# Fitting a nanobody to the strands and loop of archease

How does a binder grip a surface where greasy side chains sit among positive charges? Isoleucine and phenylalanine favor burial, while the charged tips of lysines need water or a polar partner. That is the problem posed by this site on archease, a protein from candidate-phylum bacteria.

Target sequence: MEYRLLDDTGDLGIEVKGEDFSKLFENLGNSIYDIMLKREDVFISKIERDTLKEDSLEDLLIKFSNMIIYKLECKRFVGKIVKADFKKSKKFFVVDYKIFGERFVPSRHFIKNVFKAATYHNFEMVEDEKYKKVKIYFDL

Starting nanobody: QVQLQESGGGLVQPGGSLRLSCAASGSTSGIIFMGWYRQPPGKQREWVATITDDDIKVYADSVKGRFAISRDNAKNTVYLQMNDLKPEDTAVYYCNALKGDDDSWGQGTQVTVSS

Predicted complex (target, then binder):
């Protein structure tokens, strides 16, 4: 549910929290869709699913965010609900995701913000005993 | 190719329960997910719940904790258990199924929640 918009200096930043990393990825994905488009107008007629892995959590979070932007820009896919399952192996950080949504329909879907990319600019990651938190900025 | 038939609608008092059924027939092999939508009087159709072929269940915020979607694969039937019904749940409820790129829809069943 919760994300917070950060100071606007020409880029858009968000702060997202989760009880664990799986929930952090879910909240991040849902927040990105909520900012990019009017999610209440999105139906579920397609599921996009895959596995992403990286050597670092920062790279994985940025890759995951850019995957969502890519799916809208290149695959014309709009997401309604994001589910994620995070795993850490000995060598990699892994997220399995499912995004419930549909193909973009111009007469029904409204794009609120056009993102070019999620960037490493001012990226922050905070982990305490009970919560995971990330700050990510997007080029518009 | 997939035929869907809803049943179980009716008139119920607030706080009551109903169970909707959606039986799938025809070429049902390869259905990826099934789900429920509803159209309240004078409003646009809205998503309610979806169940995937690997039993992942997702719900609209307005029904979480009150509605439960389930499946009986032997009968090719998906159910929507609706508890603690409210007047705002009044709508025609539609079942859908996705196979390949094709959406199939039922004809709908009326649910009316009225005191």
């Amino acid at each position: 549910m919760e994300y917070r918009l950060l100071d606007d200096t020409g880029d858009l930043g968000i702060e997202v929290k989760g009880e664990d990393f799986s929930k952090l990825f879910e909240n991040l994905g849902n927040s990105i869709y909520d900012i990019m488009l009017k999610r209440e107008d999105v139906f579920i007629s397609k599921i996009e699913r895959d596995t992403l892995k990286e050597d670092s959590l920062e790279d994985l979070l940025i890759k995951f965010s850019n995957m969502i932007i890519y799916k809208l820009e290149c695959k014309r896919f709009v997401g309604k609900i994001v589910k994620a399952d995070f795993k850490k192996s000995k060598k990699f950080f892994v997220v399995d995701y499912k995004i419930f949504g549909e193909r973009f329909v111009p007469s029904r879907h409204f794009i609120k913000n056009v993102f070019k990319a999620a960037t490493y600019h001012n990226f922050e990651m905070v982990e305490d005993e009970k919560y995971k938190k990330v700050k990510i900025y997007f080029d518009l | 190719q997939v035929q869907l038939q809803e049943s179980g609608g009716g008139l119920v008092q607030p706080g009551g329960s109903l169970r909707l059924s959606c039986a799938a027939s025809g070429s049902t092999s390869g259905i990826i997910f099934m789900g429920w939508y509803r159209q309240p009087p004078g409003k646009q159709r809205e998503w309610v719940a979806t169940i995937t072929d690997d039993d992942i269940k997702v719900y609209a915020d307005s029904v979480k904790g009150r509605f439960a979607i389930s499946r009986d694969n032997a009968k090719n039937t998906v159910y929507l258990q609706m508890n603690d019904l409210k007047p705002e749940d009044t709508a025609v409820y539609y079942c859908n199924a996705l196979k390949g790129d094709d959406d199939s829809w039922g004809q709908g069943t009326q649910v009316t929640v009225s005191s």

Numbering is sequential along each chain and follows no antibody scheme. All structures and effects here come from computation, not experiment. Each candidate is compared with the baseline, the best design so far.

## F33→N

Is the candidate with F33→N, in CDR1, predicted to bind more strongly than the baseline?

Result: No, more weakly. Binder F33 lies against target I44, S45, K46 and I47, where a loop runs into a strand. With asparagine, the nanobody has no reliable placement. A small polar amide is probably a poor cover for those isoleucines.

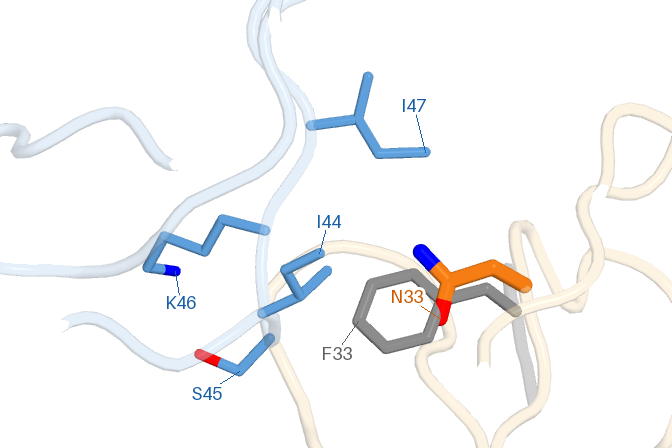
F33→N beside target I44, S45, K46 and I47, with the old side chain gray, the new one orange and target residues blue. Each close-up shows one of several predicted models, with close polar atoms joined by dashes; the description keeps to bonds found in a majority of the models.

## D54→R and I56→R

Are the CDR2 swaps D54→R and I56→R expected to enhance or reduce affinity?

Result: They are expected to reduce it sharply. In the baseline, binder D54 forms a salt bridge with target R49, and binder I56 rests on target K98. Two arginines facing these positive residues plausibly repel them, and the binding geometry becomes uncertain.

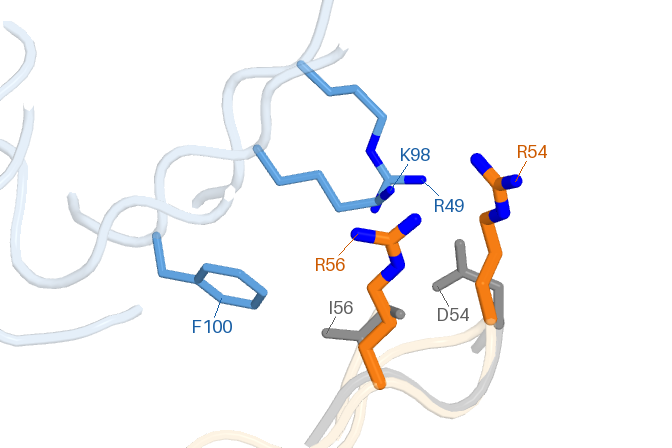
D54→R and I56→R laid onto the baseline pose, near target R49, K98 and F100.

## V58→I

What is the verdict on V58→I in CDR2?

Result: Neutral, as predicted, so valine stays. Binder position 58 keeps its contact with target F100 and trades target K83 for I81. Either branched hydrocarbon seems to suit this spot.

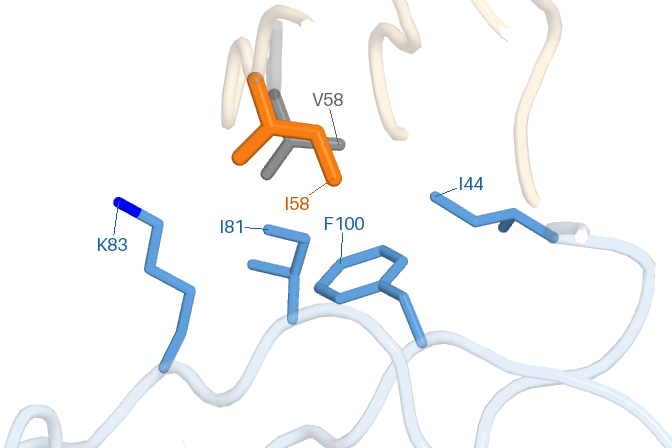
V58→I near target I44, I81, K83 and F100.

## F33→W and I56→L

True or false: the candidate with F33→W and I56→L binds about as well as the baseline?

Result: False; it is predicted to bind worse. The binder's contacts with target I44 through I47 and K98 give way to an uncertain pose. Tryptophan may be too bulky, though this pair alone cannot tell us which swap is responsible.

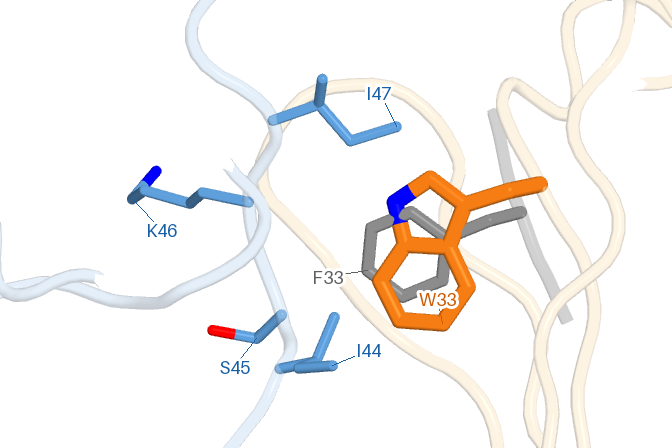
F33→W against target I44, S45, K46 and I47.

## I56→L

Is I56→L by itself harmful or helpful?

Result: Neither, according to the prediction, and it is not kept. The binder's leucine moves off target K98 and onto K83 and F100. That tolerance points to tryptophan as the likely trouble in the previous candidate.

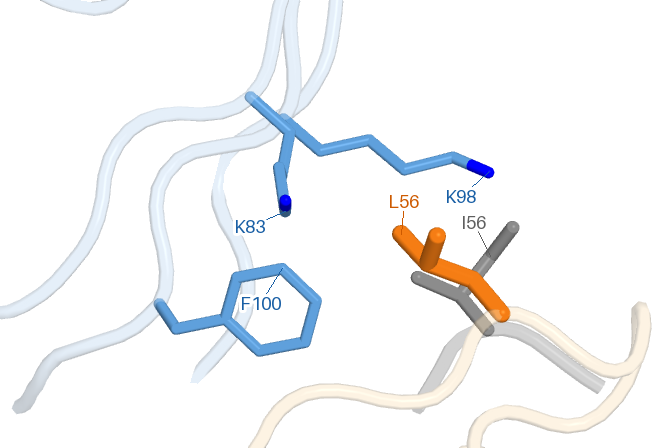
I56→L among target K83, K98 and F100.

## N96→A and D103→A

Would you expect the CDR3 swaps N96→A and D103→A to destabilise the complex?

Result: Yes, the modelled complex is likely destabilised. Binder N96 only grazes target I44, as binder D103 does target S45, yet the candidate finds no dependable pose. Such light contacts do not explain the loss.

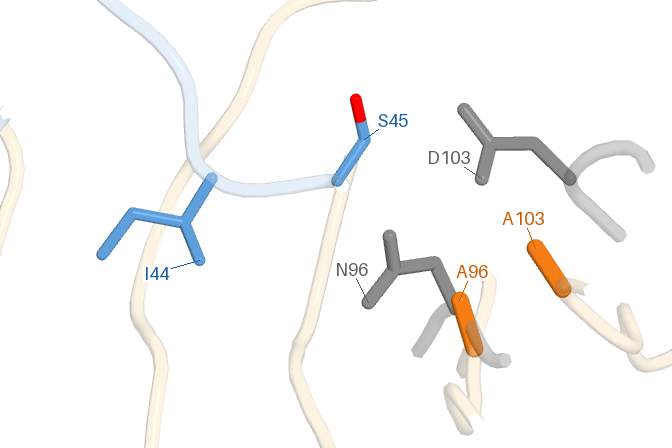
N96→A and D103→A near target I44 and S45.

## F33→T and D54→H

Do F33→T and D54→H make a stronger binder than the baseline?

Result: No, a weaker one is predicted. Threonine offers less surface to target I44 through I47, and histidine lacks the negative charge that pairs with target R49. Either change could account for the poorly defined complex.

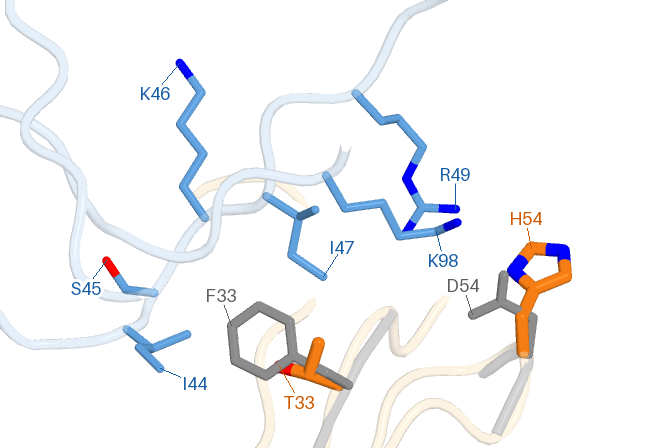
F33→T and D54→H overlaid on the baseline pose, with target I44 through I47, R49 and K98.

## D102→L and D103→V

Should D102→L and D103→V, both in CDR3, raise or lower affinity?

Result: They are expected to do neither, and the baseline stands. Binder position 102 has no lasting target contact with either side chain. Binder V103 sits more fully on target S45 than aspartate does, but the framework's R45 loses target F43, perhaps cancelling any gain.

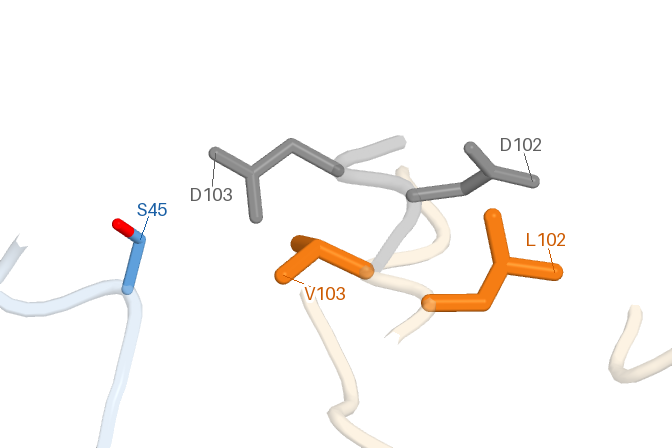
D102→L and D103→V with target S45.

## S29→F and I56→V

What is the verdict on S29→F, in CDR1, together with I56→V?

Result: The prediction is neutral, so neither is adopted here. Binder position 29 makes no steady contact before or after, while binder V56 shifts from target K98 to K83. Binder D53 gains a salt bridge to target R49, but binder F33 loses target I44, and binder Y37 and R45 lose target F43. Gains and losses seem to balance.

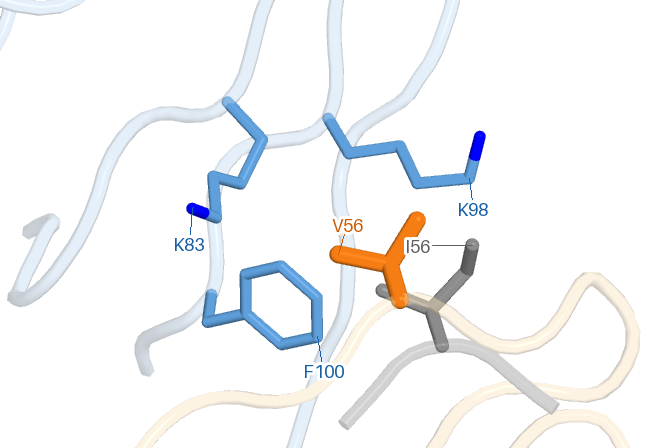
I56→V near target K83, K98 and F100.

## F33→Y and D54→N

True or false: F33→Y with D54→N leaves binding about unchanged?

Result: False; predicted binding is worse, with no trustworthy pose. Tyrosine brings a hydroxyl to the ring that covers target I44 through I47, and asparagine removes the charge facing target R49. Both swaps look conservative, and their effects cannot be separated.

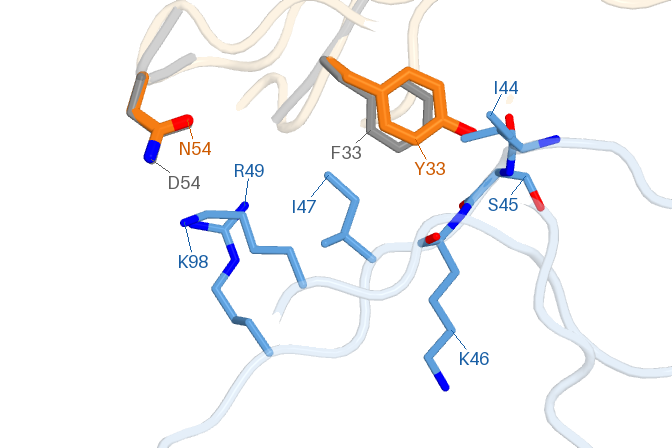
F33→Y and D54→N placed on the baseline pose, beside target I44 through I47, R49 and K98.

## T52→S and D103→G

Are T52→S in CDR2 and D103→G in CDR3 harmful or helpful?

Result: Apparently neither in the model, so the baseline holds. Binder S52 still meets target F100, suggesting that threonine's methyl is dispensable, while glycine gives up a faint contact with target S45. Binder D53 picks up a salt bridge with target R49, and binder R45 leaves target F43.

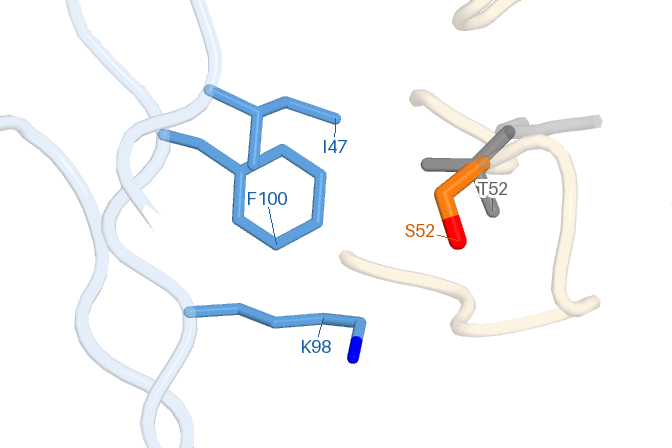
T52→S near target I47, K98 and F100.

## F33→M and T50→D

Would you expect F33→M with the CDR2 swap T50→D to destabilise the complex?

Result: Yes, the computed complex is likely less stable, and its arrangement is unresolved. Methionine replaces the ring on target I44 through I47 with a flexible chain. Aspartate puts a charge where binder T50 brushes target I44, which may be costly, so methionine cannot be judged alone.

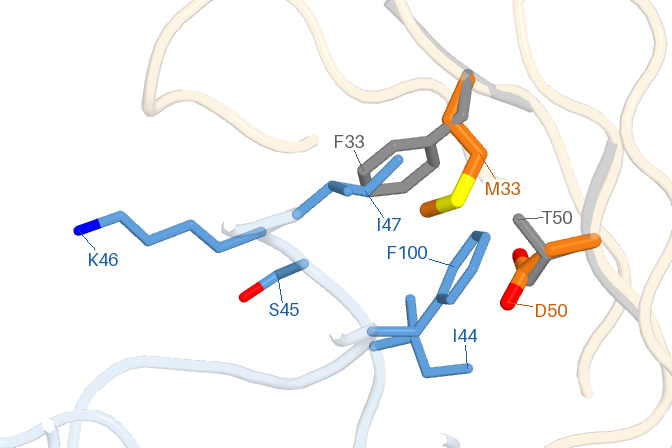
F33→M and T50→D superposed on the baseline pose, with target I44 through I47 and F100.

## T50→L and T52→H

Is the candidate with T50→L and T52→H a stronger binder than the baseline?

Result: No, it is predicted to be weaker. Binder T50 lies lightly against target I44, and binder T52 rests on target F100. Enlarging both leaves no convincing pose, possibly because this part of CDR2 has little room.

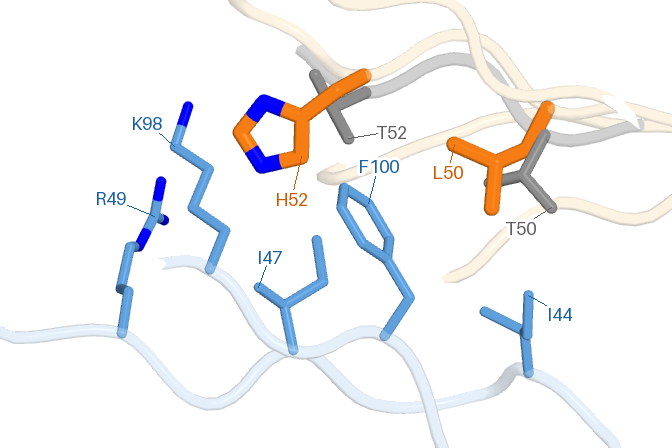
T50→L and T52→H near target I44, I47, R49, K98 and F100.

## I56→V and L98→V

Are I56→V in CDR2 and L98→V in CDR3 expected to enhance or reduce affinity?

Result: They are expected to enhance it, and this candidate becomes the baseline. Binder V56 stays on target K98. Binder L98 only skims target S45 and K46, whereas the shorter valine settles onto S45. Since I56→V brings no gain alongside S29→F, binder V98 is the likelier contributor, though it is never tested alone.

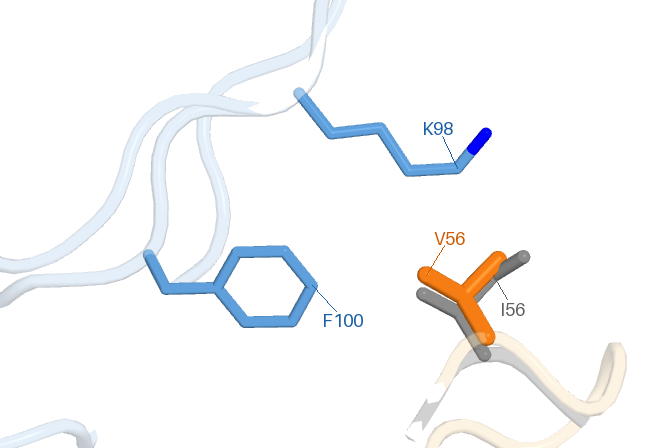
I56→V beside target K98 and F100.

## F33→L

What is the verdict on F33→L in CDR1?

Result: Beneficial in the prediction, and leucine joins the baseline. Where phenylalanine spans target I44 through I47, leucine contacts only I47. Meanwhile binder T50 moves from target F100 to I44, and binder T52 gains target I47. A smaller side chain that remains nonpolar may let CDR2 sit more snugly.

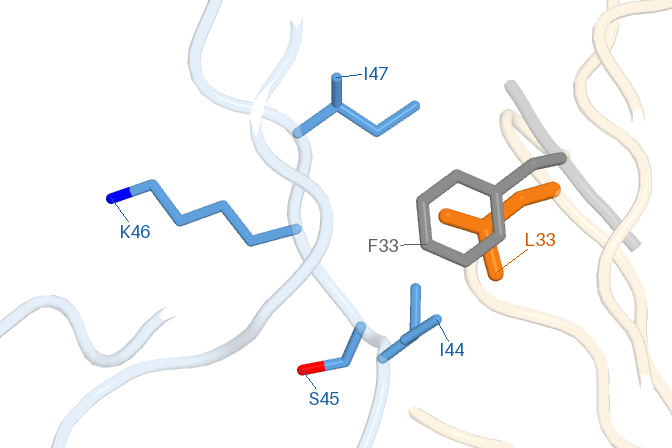
F33→L against target I44, S45, K46 and I47.

## V98→L and D102→A

True or false: the candidate with the CDR3 swaps V98→L and D102→A binds about as well as the baseline?

Result: False; it is predicted to bind far worse. Binder position 98 still contacts target S45, and binder position 102 still has no steady partner. Binder T50 loses target I44, while binder D54 gains a salt bridge to target K98. These shifts hardly explain so large a drop. It fits a preference for valine at binder position 98, but D102→A may contribute.

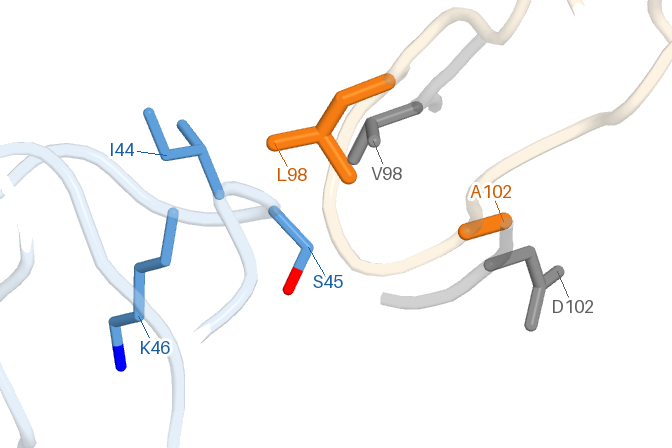
V98→L and D102→A near target I44, S45 and K46.

## V56→E and D103→V

Are V56→E in CDR2 and D103→V in CDR3 harmful or helpful?

Result: Helpful, the prediction suggests, and both are kept. Binder E56 preserves valine's packing on target K98 and F100 and adds a salt bridge to K98. Binder position 103 still only grazes target S45. Elsewhere, binder L33 gains target I44 and S45, binder T52 loses target I47, and binder D54 loses its bridge to target R49. Glutamate, offering both a carbon stem and a complementary charge, is the plausible source of the gain, but no candidate isolates it.

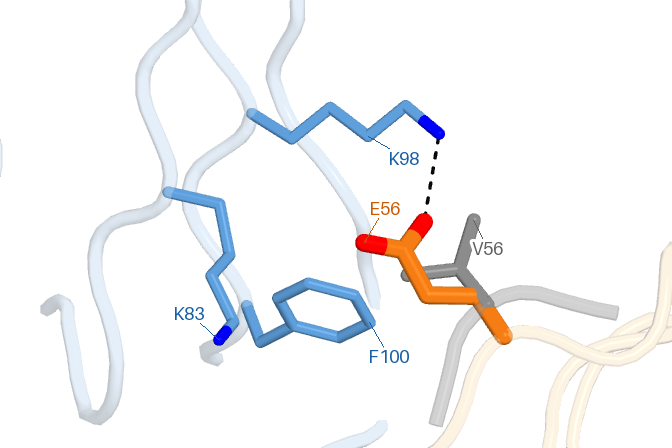
V56→E among target K83, K98 and F100.

## What the target asks of a binder

The best design carries F33→L, I56→E, L98→V and D103→V relative to the start. Its modelled interface is confident, and it is predicted to bind far better.

Final nanobody: QVQLQESGGGLVQPGGSLRLSCAASGSTSGIILMGWYRQPPGKQREWVATITDDDEKVYADSVKGRFAISRDNAKNTVYLQMNDLKPEDTAVYYCNAVKGDDVSWGQGTQVTVSS

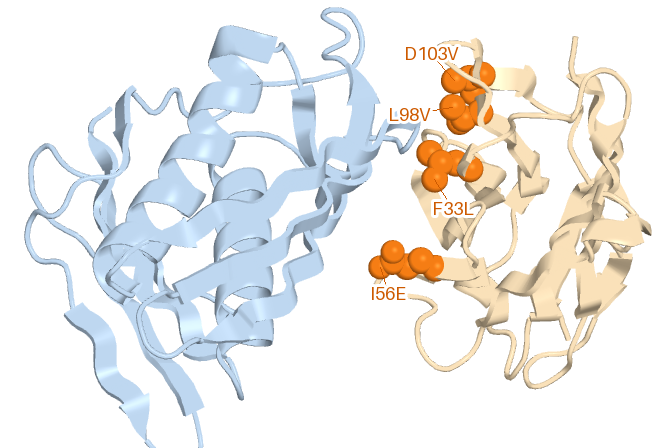
The whole final complex, with the target pale blue, the binder pale orange and side chains that differ from the start as orange spheres.

The predictions favor close, largely nonpolar cover for the target's loop and strands. The binder's framework supplies much of it, though these positions are never varied: Y37, R45 and W105 lie on target F43, Y37 hydrogen-bonds to the backbone of target I44, and W47 covers target I44, K80 and I81.

In the binder's CDRs, the predictions favor leucine at 33 against target I44, S45 and I47, small residues at 50 and 52 beside target I44 and F100, and valine or isoleucine at 58 over target I81 and F100. With less certainty, they favor valine at 98 on target S45 and glutamate at 56 facing target K98.

They argue against asparagine at binder position 33, and probably tryptophan too. From paired swaps, they also caution against positive charges at 54 and 56, acid at 50, enlarging 50 and 52 together, and trimming both 96 and 103 to alanine.